# Fitting an antibody Fv to a clostridial PAS fold

This site on a PAS fold protein from Clostridium mixes several kinds of chemistry. Charged side chains stand beside a cluster of phenylalanines and a glycine-containing loop with exposed backbone. A binder must cover the nonpolar surface while offering partners to the polar groups it shields from water.

Target sequence: MSNITALRGIKELPFIVANDDVIVEVSQQFLDMTEFTVEDFKNKNIVELFRVLRVGPGVSYENIDDTTDYFLFTKSFEVKFVNIKVTGDIQEKVYVF

Starting antibody Fv: VH: QVQLQESGAEVMKPGASVKISCKATGYTFTRYFMEWVKQRPGHGLEWIGEIYPKYSLIYYNEKFKGKATFTADTSSNTAYMQLSSLTSEDSAVYYCARDLNVYDYWGQGTTLTVSS VL: DIELTQSPATLSVTPGDSVSLSCRASQSVQPNLHWYQQKSHESPRLLIKYASERESGIPSRFSGSGSGTDFTLSINSVETEDFGMYFCQQMGYEHYTFGGGTKLEIK

Backbone model:
């Protein structure tokens, strides 16, 4: 897979990028899915994002595993079921929903 | 085994301040929100607010802004709630609780009596 | 704030009776509605999470149901140890709120 194809794949997915747990990027697909705006998450800690979305079932956000069906709530209070994949390190951590 | 141990009962005069502690054992203190709840007879349970100790992220119920102040000491795994300018309305049992999108573990409660 | 209205305020029953406790939210909180038991002189204890999921160690006579704004805690064949207060809680909207409680007492 080329770098261009990988970038397009990521851009087509709902994702968040955090540096030292501070949100630095939110994909448009994530905003569309959750019905929030970039201003709702801009420069916020990832913990605040998980709190706002009431991500469950309840585990520490640092113990996310890709075998669990998580739920979250949109701004209009619609439930979404997701598998969350976390890649990267603390300097650039990518959460794909 | 998760345990939340709160400080002992307090009797205070109006206008004073008090600091209630909640010491956590059996889990990673810094990685969960700690909740504070007030219980008065006839008023049920009221959410005061919460703190995420790792980043000192704090959210207050608007009703308690200016009344309650949260801190956490990560070296001792202890959360604190300070209540200021005490009145008789502050007489209650105060609970800490661990937040895992539900309150799965609660402290034993701290009884505060404010009387003149 | 989301108002949670619990009814009845008091339920007087004989051990062995089956009961239902109601919690109604002023707007939808599904599934972020939880039930707690509080016995005299004790801290609250989690019974049911996410409207219907029984917490580990809770007897099977306790069950939760409901959706949207209307939620029910059911106790099949009340035992003497079940008497006390029952609270619902919502955590879907900030500020988190509790219902006023239902007292389950012996008739």
């Amino acid at each position: 897979m080329s770098n261009i194809t990988a970038l397009r794949g990521i851009k087509e997915l709902p994702f968040i990028v955090a540096n030292d747990d501070v949100i630095v990027e939110v994909s448009q697909q994530f905003l569309d899915m959750t019905e929030f705006t970039v201003e709702d998450f801009k420069n916020k800690n990832i913990v605040e994002l998980f709190r706002v979305l009431r991500v469950g079932p309840g585990v520490s956000y640092e113990n996310i595993d890709d075998t669990t069906d998580y739920f979250l709530f949109t701004k209009s209070f619609e439930v979404k079921f997701v598998n969350i994949k976390v890649t990267g390190d603390i300097q650039e951590k990518v959460y794909v929903f | 085994q998760v345990q939340l141990q709160e400080s002992g009962a307090e009797v205070m005069k109006p206008g004073a301040s008090v600091k209630i502690s909640c010491k956590a054992t059996g889990y990673t203190f810094t990685r969960y929100f700690m909740e504070w709840v007030k219980q008065r007879p006839g008023h049920g349970l009221e959410w005061i607010g919460e703190i995420y100790p790792k980043y000192s992220l704090i959210y207050y119920n608007e009703k308690f802004k200016g009344k309650a102040t949260f801190t956490a000491d990560t070296s001792s795994n202890t959360a604190y709630m300070q209540l200021s300018s005490l009145t008789s309305e502050d007489s209650a049992v105060y609970y800490c609780a661990r937040d895992l999108n539900v309150y799965d573990y609660w402290g034993q409660g701290t009884t505060l009596t404010v009387s003149s | 704030d989301i108002e949670l209205t619990q009814s009845p305020a008091t339920l007087s029953v004989t051990p062995g009776d089956s009961v239902s406790l109601s919690c109604r939210a002023s707007q939808s909180v599904q599934p972020n509605l939880h039930w707690y038991q509080q016995k005299s002189h004790e801290s609250p204890r989690l019974l049911i999470k996410y409207a219907s999921e029984r917490e580990s160690g809770i007897p099977s006579r306790f069950s939760g149901s409901g959706s949207g704004t209307d939620f029910t805690l059911s106790i099949n064949s009340v035992e003497t140890e079940d008497f006390g207060m029952y609270f619902c809680q919502q955590m879907g909207y900030e500020h988190y709120t509790f219902g006023g409680g239902t007292k389950l007492e012996i008739k």

Binder residues are marked HC (heavy chain) or LC (light chain), and unmarked residues are the target's. Numbering is sequential along each chain rather than by an antibody scheme. All structures and outcomes here are computed, and none is a laboratory measurement. Each mutant is built on, and compared with, the best design so far.

## HC Tyr32→Asn + LC Tyr50→Ile

With these substitutions, the predicted association with the target deteriorates. HC Tyr32, in CDR-H1, rests against Ser60, whereas asparagine finds no lasting partner. In CDR-L2, isoleucine keeps the contact of LC Tyr50 with Phe71 but loses Pro57 and a hydrogen bond to the Gly58 backbone. Both shorter side chains seem to lack the reach for the target loop, and the tyrosines stay.

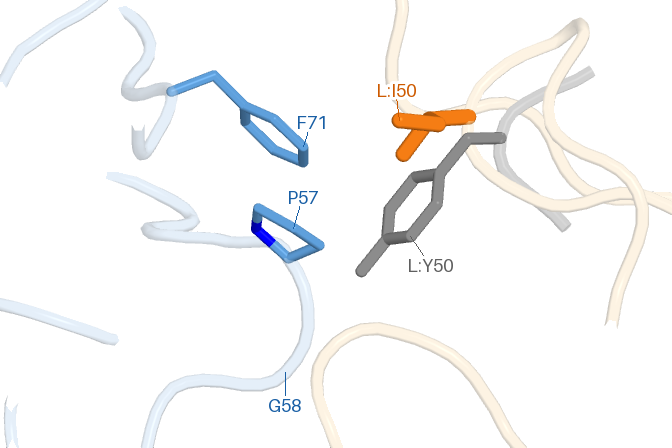
LC Tyr50→Ile beside Pro57, Gly58 and Phe71, with the old side chain gray, the new one orange and target residues blue. Dashes in these pictures mark polar contacts in a single prediction; a bond that most other predictions lack is treated as absent in the text.

## HC Leu100→Asp + LC Tyr93→His

Following this pair of substitutions, modelled binding is enhanced. In CDR-H3, HC Leu100 lies against Gly58 and Val59; aspartate instead hydrogen-bonds to the Val59 backbone, as suits a carboxylate facing exposed amides. LC His93 preserves the tyrosine's contact with Phe77, while HC Lys54 loses its salt bridge to Asp21. The credit cannot be divided, and both substitutions are carried forward.

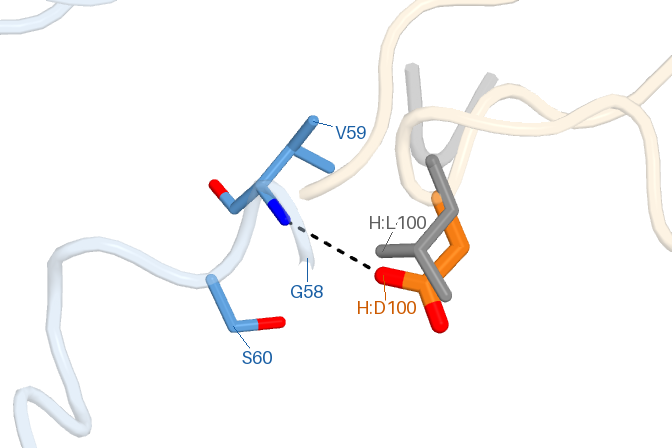
HC Leu100→Asp with Gly58, Val59 and Ser60.

## HC Leu57→Ser + LC Ser28→Leu

Predicted affinity of this mutant decreases sharply. HC Leu57, in CDR-H2, covers Val47 and Glu48 on a target helix, but serine reaches only Glu48. LC residue 28 merely grazes Phe77 in either form, so the lost nonpolar contact with Val47 is the likelier cause. Neither substitution is kept.

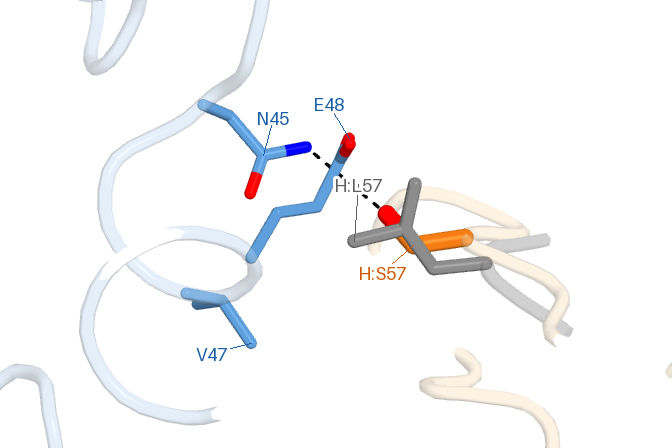
HC Leu57→Ser with Asn45, Val47 and Glu48.

## HC Tyr52→Ile

This substitution greatly lowers the binder's expected affinity. The CDR-H2 tyrosine lies against Val47 and Tyr61, and with isoleucine the complex can no longer be modelled reliably. Hydrophobicity alone appears insufficient: a branched chain probably cannot replace the broad, flat ring, which is retained.

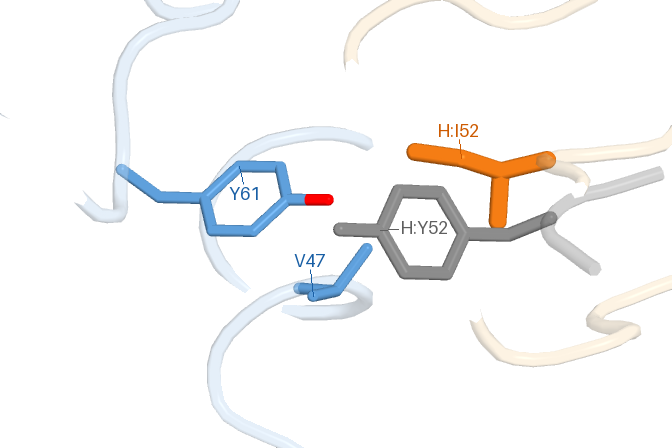
HC Tyr52→Ile with Val47 and Tyr61.

## HC Tyr32→Ile + HC Leu57→Ala

The computed verdict on this pair is strongly destabilizing for binding. Beforehand, HC Tyr32 touches Val59 and HC Leu57 covers Val47 and Glu48. The mutant's placement is too uncertain to assign new contacts. Both side chains shrink, plausibly leaving gaps, but their effects cannot be separated and both are discarded.

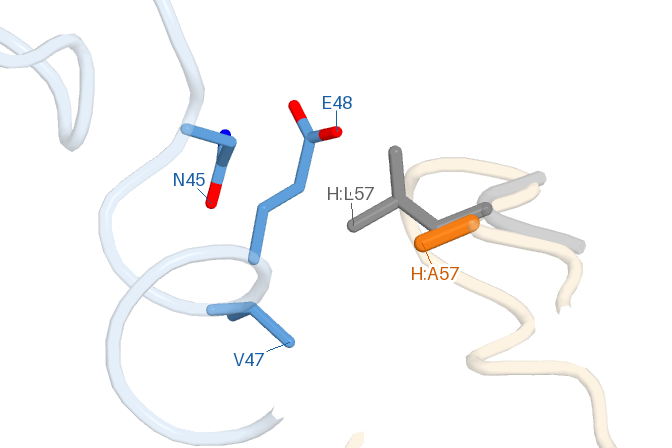
HC Leu57→Ala with Asn45, Val47 and Glu48, the mutant overlaid on the earlier design's pose.

## HC Asp99→Tyr

The predicted binding outlook for this substitution is strongly negative. The CDR-H3 aspartate only brushes Val59, whereas tyrosine settles against it, and HC Tyr59 gains contact with Glu48. These additions do not explain the decline. The aspartate, which stays, may support its own loop or complement the nearby target arginines.

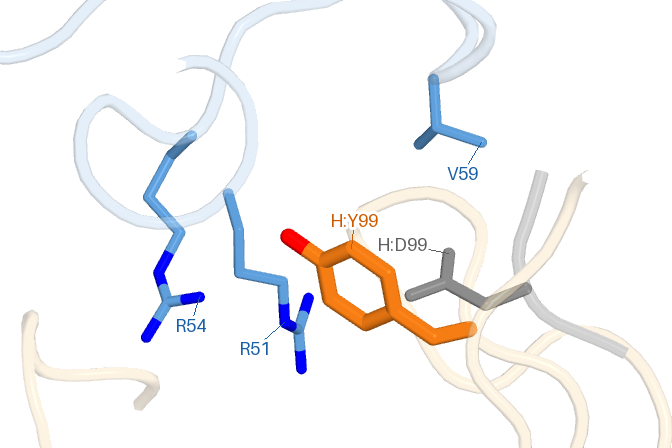
HC Asp99→Tyr with Arg51, Arg54 and Val59.

## LC Gln27→Thr + LC Gly92→Arg

With this pair, the modelled association deteriorates severely. LC residue 27 makes no persistent contact in either form. In CDR-L3, LC Gly92 skims Arg54, Phe73 and Phe77; arginine lies against both rings and forms hydrogen bonds involving its own backbone with Arg54, and the target's backbone at Phe77. A positive charge beside Arg54 may cost more than these contacts repay. The mutant is set aside.

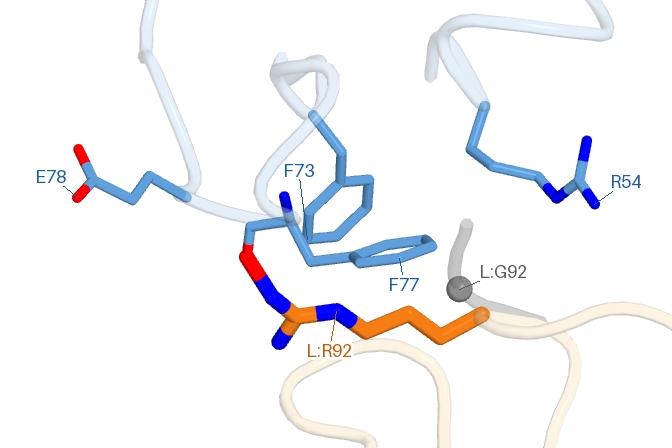
LC Gly92→Arg with Arg54, Phe73, Phe77 and Glu78.

## HC Asn101→Gln + LC Gln27→Leu

Following these substitutions, predicted binding is reduced. Glutamine preserves the hydrogen bond from HC Asn101 to the Val55 backbone but gives up contact with Val59, while LC residue 27 remains disengaged. The longer amide may fit poorly between CDR-H3 and the target loop. Neither substitution is adopted.

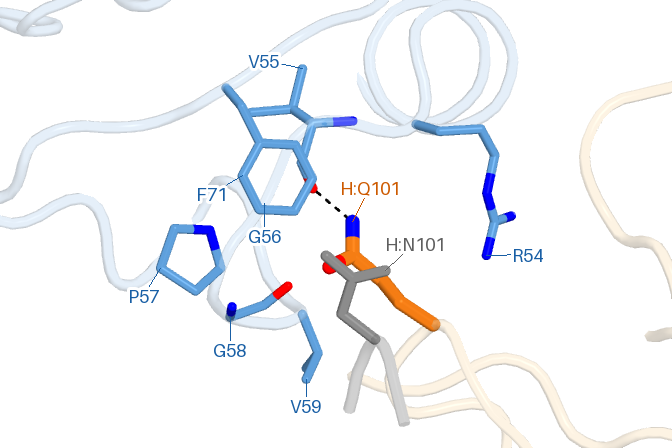
HC Asn101→Gln with Arg54, the Val55 to Val59 stretch and Phe71.

## HC Asn101→Gly + LC Gly92→Leu

Expected affinity increases relative to the best design so far. HC Gly101 surrenders the contacts with Val55 and Val59 and only skirts Gly58. LC Leu92 fills space left by glycine, lying against Arg54, Phe73 and Phe77 and hydrogen-bonding to Arg54 through its backbone. LC Glu94 also gains a salt bridge to Arg54. Leucine covers the rings without arginine's charge, a plausible advantage, although neither substitution is tested alone. Both are carried forward.

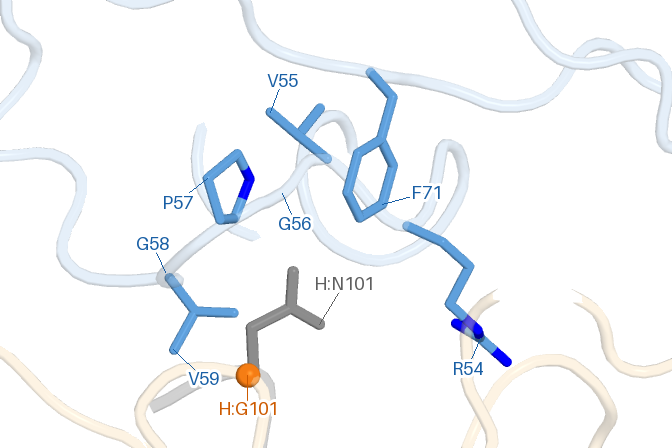
HC Asn101→Gly with Arg54, the Val55 to Val59 stretch and Phe71.

## LC Tyr50→Pro

This substitution greatly decreases the binder's computed affinity. Like isoleucine earlier, proline keeps Phe71 but loses Pro57, and here the salt bridge from LC Glu94 to Arg54 also disappears. The tyrosine seems necessary to span the target's loop and strand, and it remains.

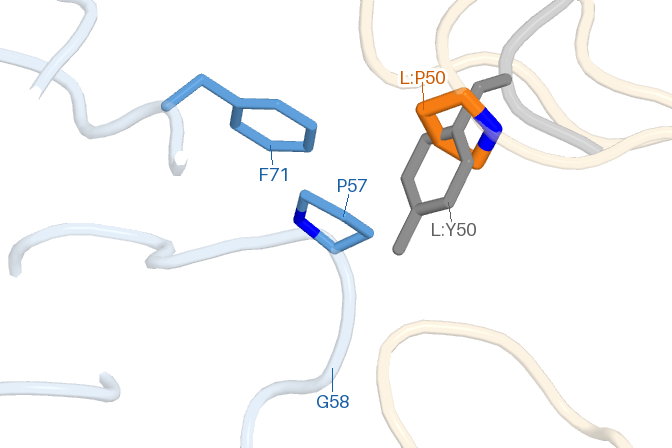
LC Tyr50→Pro with Pro57, Gly58 and Phe71.

## HC Tyr55→Phe + HC Gly101→Leu

For this pair, the predicted verdict is strongly destabilizing. HC Phe55 retains Asp21, Asn45 and Val47 and adds Tyr61, but lacks the hydroxyl that hydrogen-bonds to Asp21. HC Leu101 presses along the loop from Gly56 to Val59, and LC Glu94 loses its salt bridge to Arg54. The missing polar bonds or crowding of the loop could be responsible, and both substitutions are dropped.

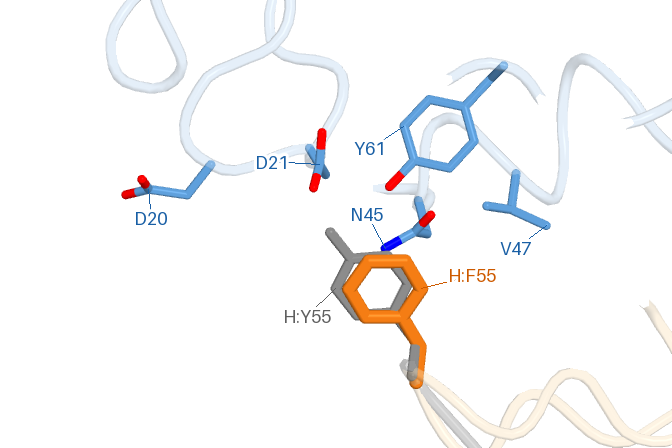
HC Tyr55→Phe with Asp20, Asp21, Asn45, Val47 and Tyr61.

## LC Pro31→Phe

The modelled binding outlook for this substitution is positive. The CDR-L1 proline touches only Phe73, whereas phenylalanine extends across Phe71, Phe73 and Val79. Neighbouring LC Gln30 now meets Phe73 and hydrogen-bonds to the Phe77 backbone, and LC Tyr96 leans on Arg54. A large nonpolar ring appears well matched to this hydrophobic strand surface, and it is carried forward.

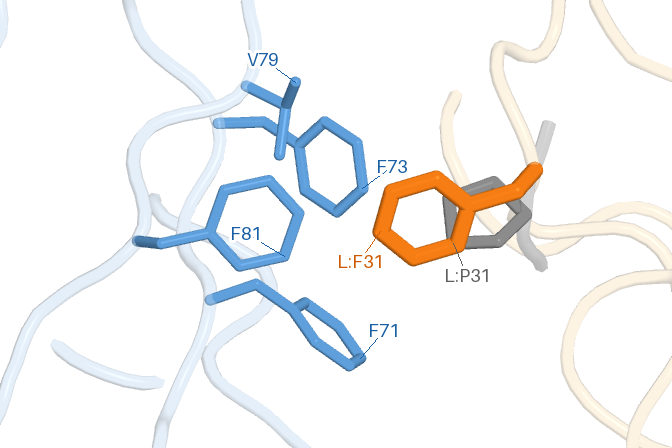
LC Pro31→Phe with Phe71, Phe73, Val79 and Phe81.

## HC Arg31→Trp

With tryptophan here, the predicted association seems to hold. The CDR-H1 arginine forms a salt bridge with Glu62 and a hydrogen bond with Asn63; the indole simply rests on both residues. Such polar bonds may be worth little where water competes for them. With no clear gain, arginine stays.

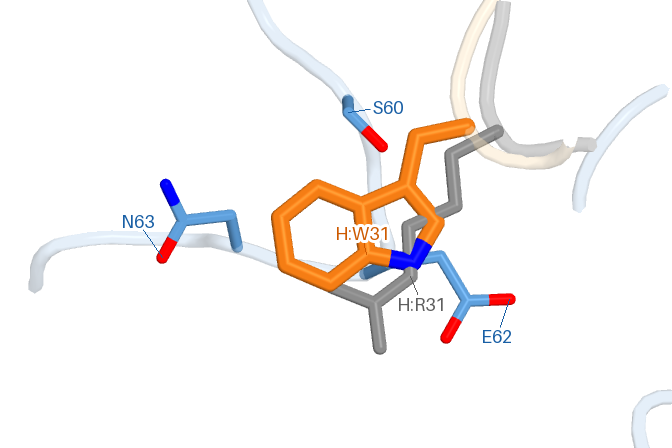
HC Arg31→Trp with Ser60, Glu62 and Asn63.

## HC Arg31→Tyr

Following this substitution, computed binding is essentially unaltered. Tyrosine likewise replaces the polar bonds with simple contact against Glu62 and Asn63, again suggesting that the charge is dispensable. The best design so far stands.

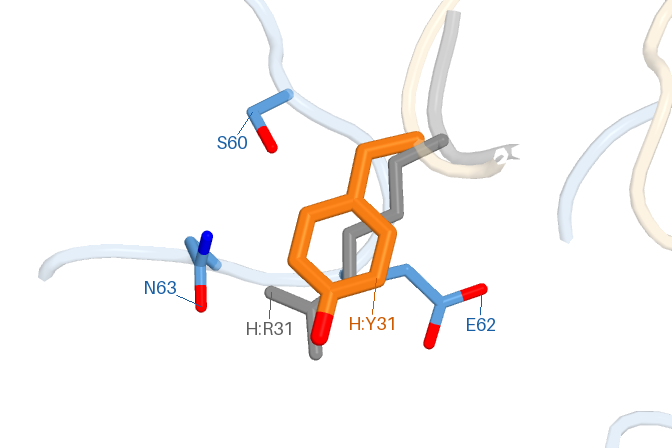
HC Arg31→Tyr with Ser60, Glu62 and Asn63.

## HC Asp100→Glu + LC Phe31→Tyr

Predicted affinity of this mutant decreases. HC Glu100 still engages the loop, though the aspartate's hydrogen bond to the Val59 backbone gives way to backbone pairing with Gly58 and Val59 and a further bond to the Gly58 backbone. LC Tyr31 loses the phenylalanine's hold on Phe71, Phe73 and Val79, perhaps because a hydroxyl is costly to bury there. That loss is the likelier cause, and neither substitution is kept.

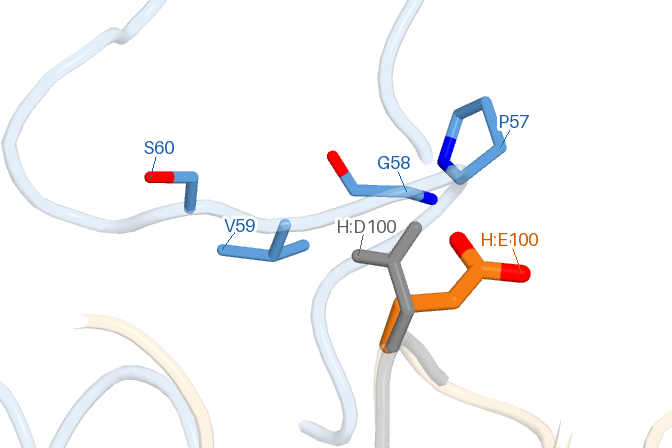
HC Asp100→Glu with Pro57, Gly58, Val59 and Ser60.

## LC Asn32→Leu

This substitution leaves the binder's expected affinity about the same. The CDR-L1 asparagine only grazes Arg54 and Phe73, while leucine sits against both and against Phe71. LC Tyr50 also regains its hydrogen bond to the Gly58 backbone. Why these contacts bring no benefit is unclear, and asparagine remains.

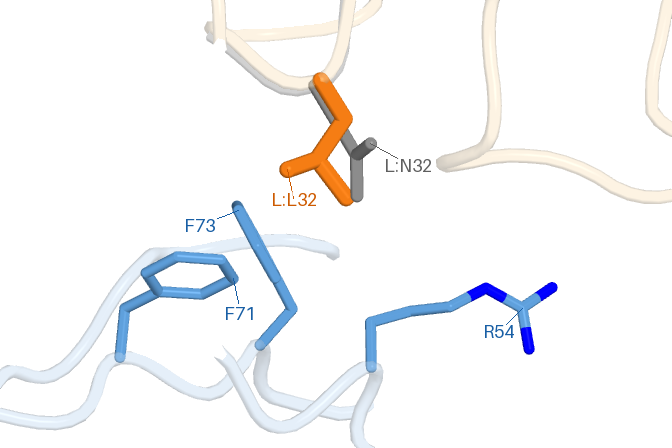
LC Asn32→Leu with Arg54, Phe71 and Phe73.

## LC Phe31→Leu

The computed verdict here is destabilizing for binding. Leucine keeps no stable contact with Phe71, Phe73 or Val79. Taken with proline and tyrosine, it suggests that this patch needs both the reach of a ring and a nonpolar tip. Phenylalanine stays.

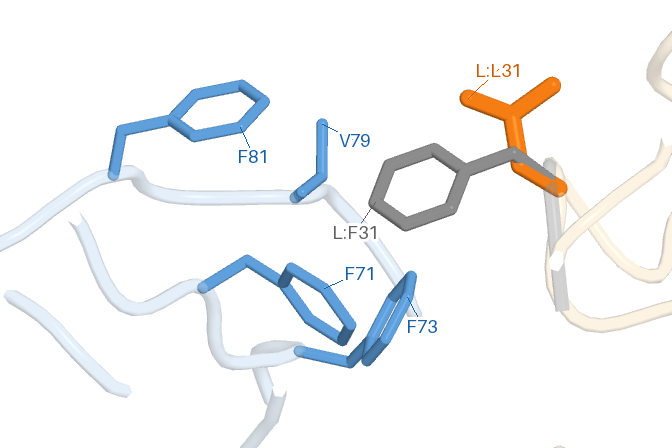
LC Phe31→Leu with Phe71, Phe73, Val79 and Phe81.

## HC Arg31→Gly + LC Glu94→Asp

The predicted binding outlook for this pair is neutral. HC Gly31 abandons Glu62 and Asn63 and only brushes Tyr61, consistent with a tolerant position. LC Asp94 preserves the glutamate's salt bridges to Arg51 and Arg54, so either acid seems to serve. Neither substitution is adopted.

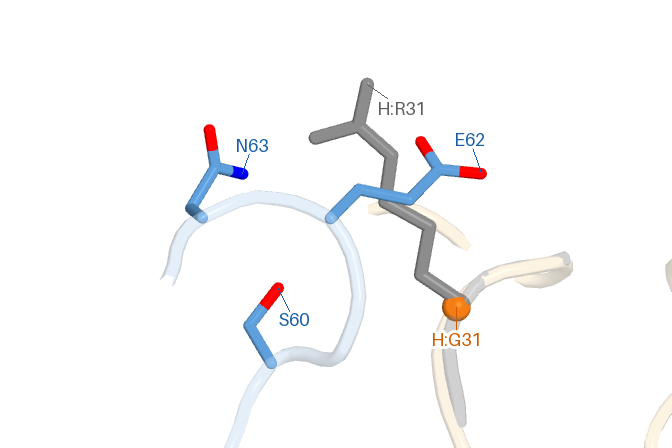
HC Arg31→Gly with Ser60, Glu62 and Asn63.

## What the site asks of a binder

The best design overall carries HC Leu100→Asp + HC Asn101→Gly + LC Pro31→Phe + LC Gly92→Leu + LC Tyr93→His. Its interface is modelled with confidence, and its predicted binding is far better than that of the starting Fv.

Final sequence: VH: QVQLQESGAEVMKPGASVKISCKATGYTFTRYFMEWVKQRPGHGLEWIGEIYPKYSLIYYNEKFKGKATFTADTSSNTAYMQLSSLTSEDSAVYYCARDDGVYDYWGQGTTLTVSS VL: DIELTQSPATLSVTPGDSVSLSCRASQSVQFNLHWYQQKSHESPRLLIKYASERESGIPSRFSGSGSGTDFTLSINSVETEDFGMYFCQQMLHEHYTFGGGTKLEIK

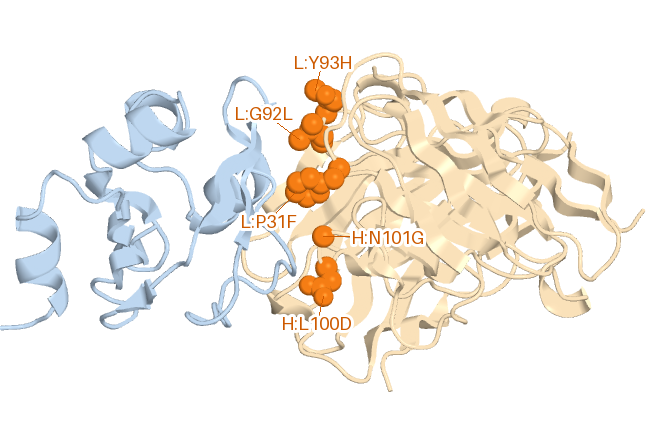
The whole final complex, with the target pale blue, the binder pale orange and side chains that differ from the start as orange spheres.

The predictions favor nonpolar cover for the target's strands, with phenylalanine at LC 31 and leucine at LC 92. They favor tyrosine at LC 50 to span Pro57 and Phe71, and HC Tyr52 and HC Leu57 over Val47, alongside HC Tyr55 bonded to Asp21. Arg51 and Arg54 are met by acids, HC Glu50 for the former and LC 94 for both. Along the target loop, the preferred combination keeps HC Tyr32 and HC Asp99, with aspartate at HC 100 and glycine at HC 101. Several of these preferences rest on paired substitutions and are correspondingly less certain.

HC 31 tolerates very different side chains. The predictions discourage shrinking the residues over Val47, removing the ring at LC 50, placing a positive charge at LC 92, and adding bulk at HC 99 or HC 101. Extra contact alone is a poor guide, and appears to help when shape and polarity also match the surface beneath.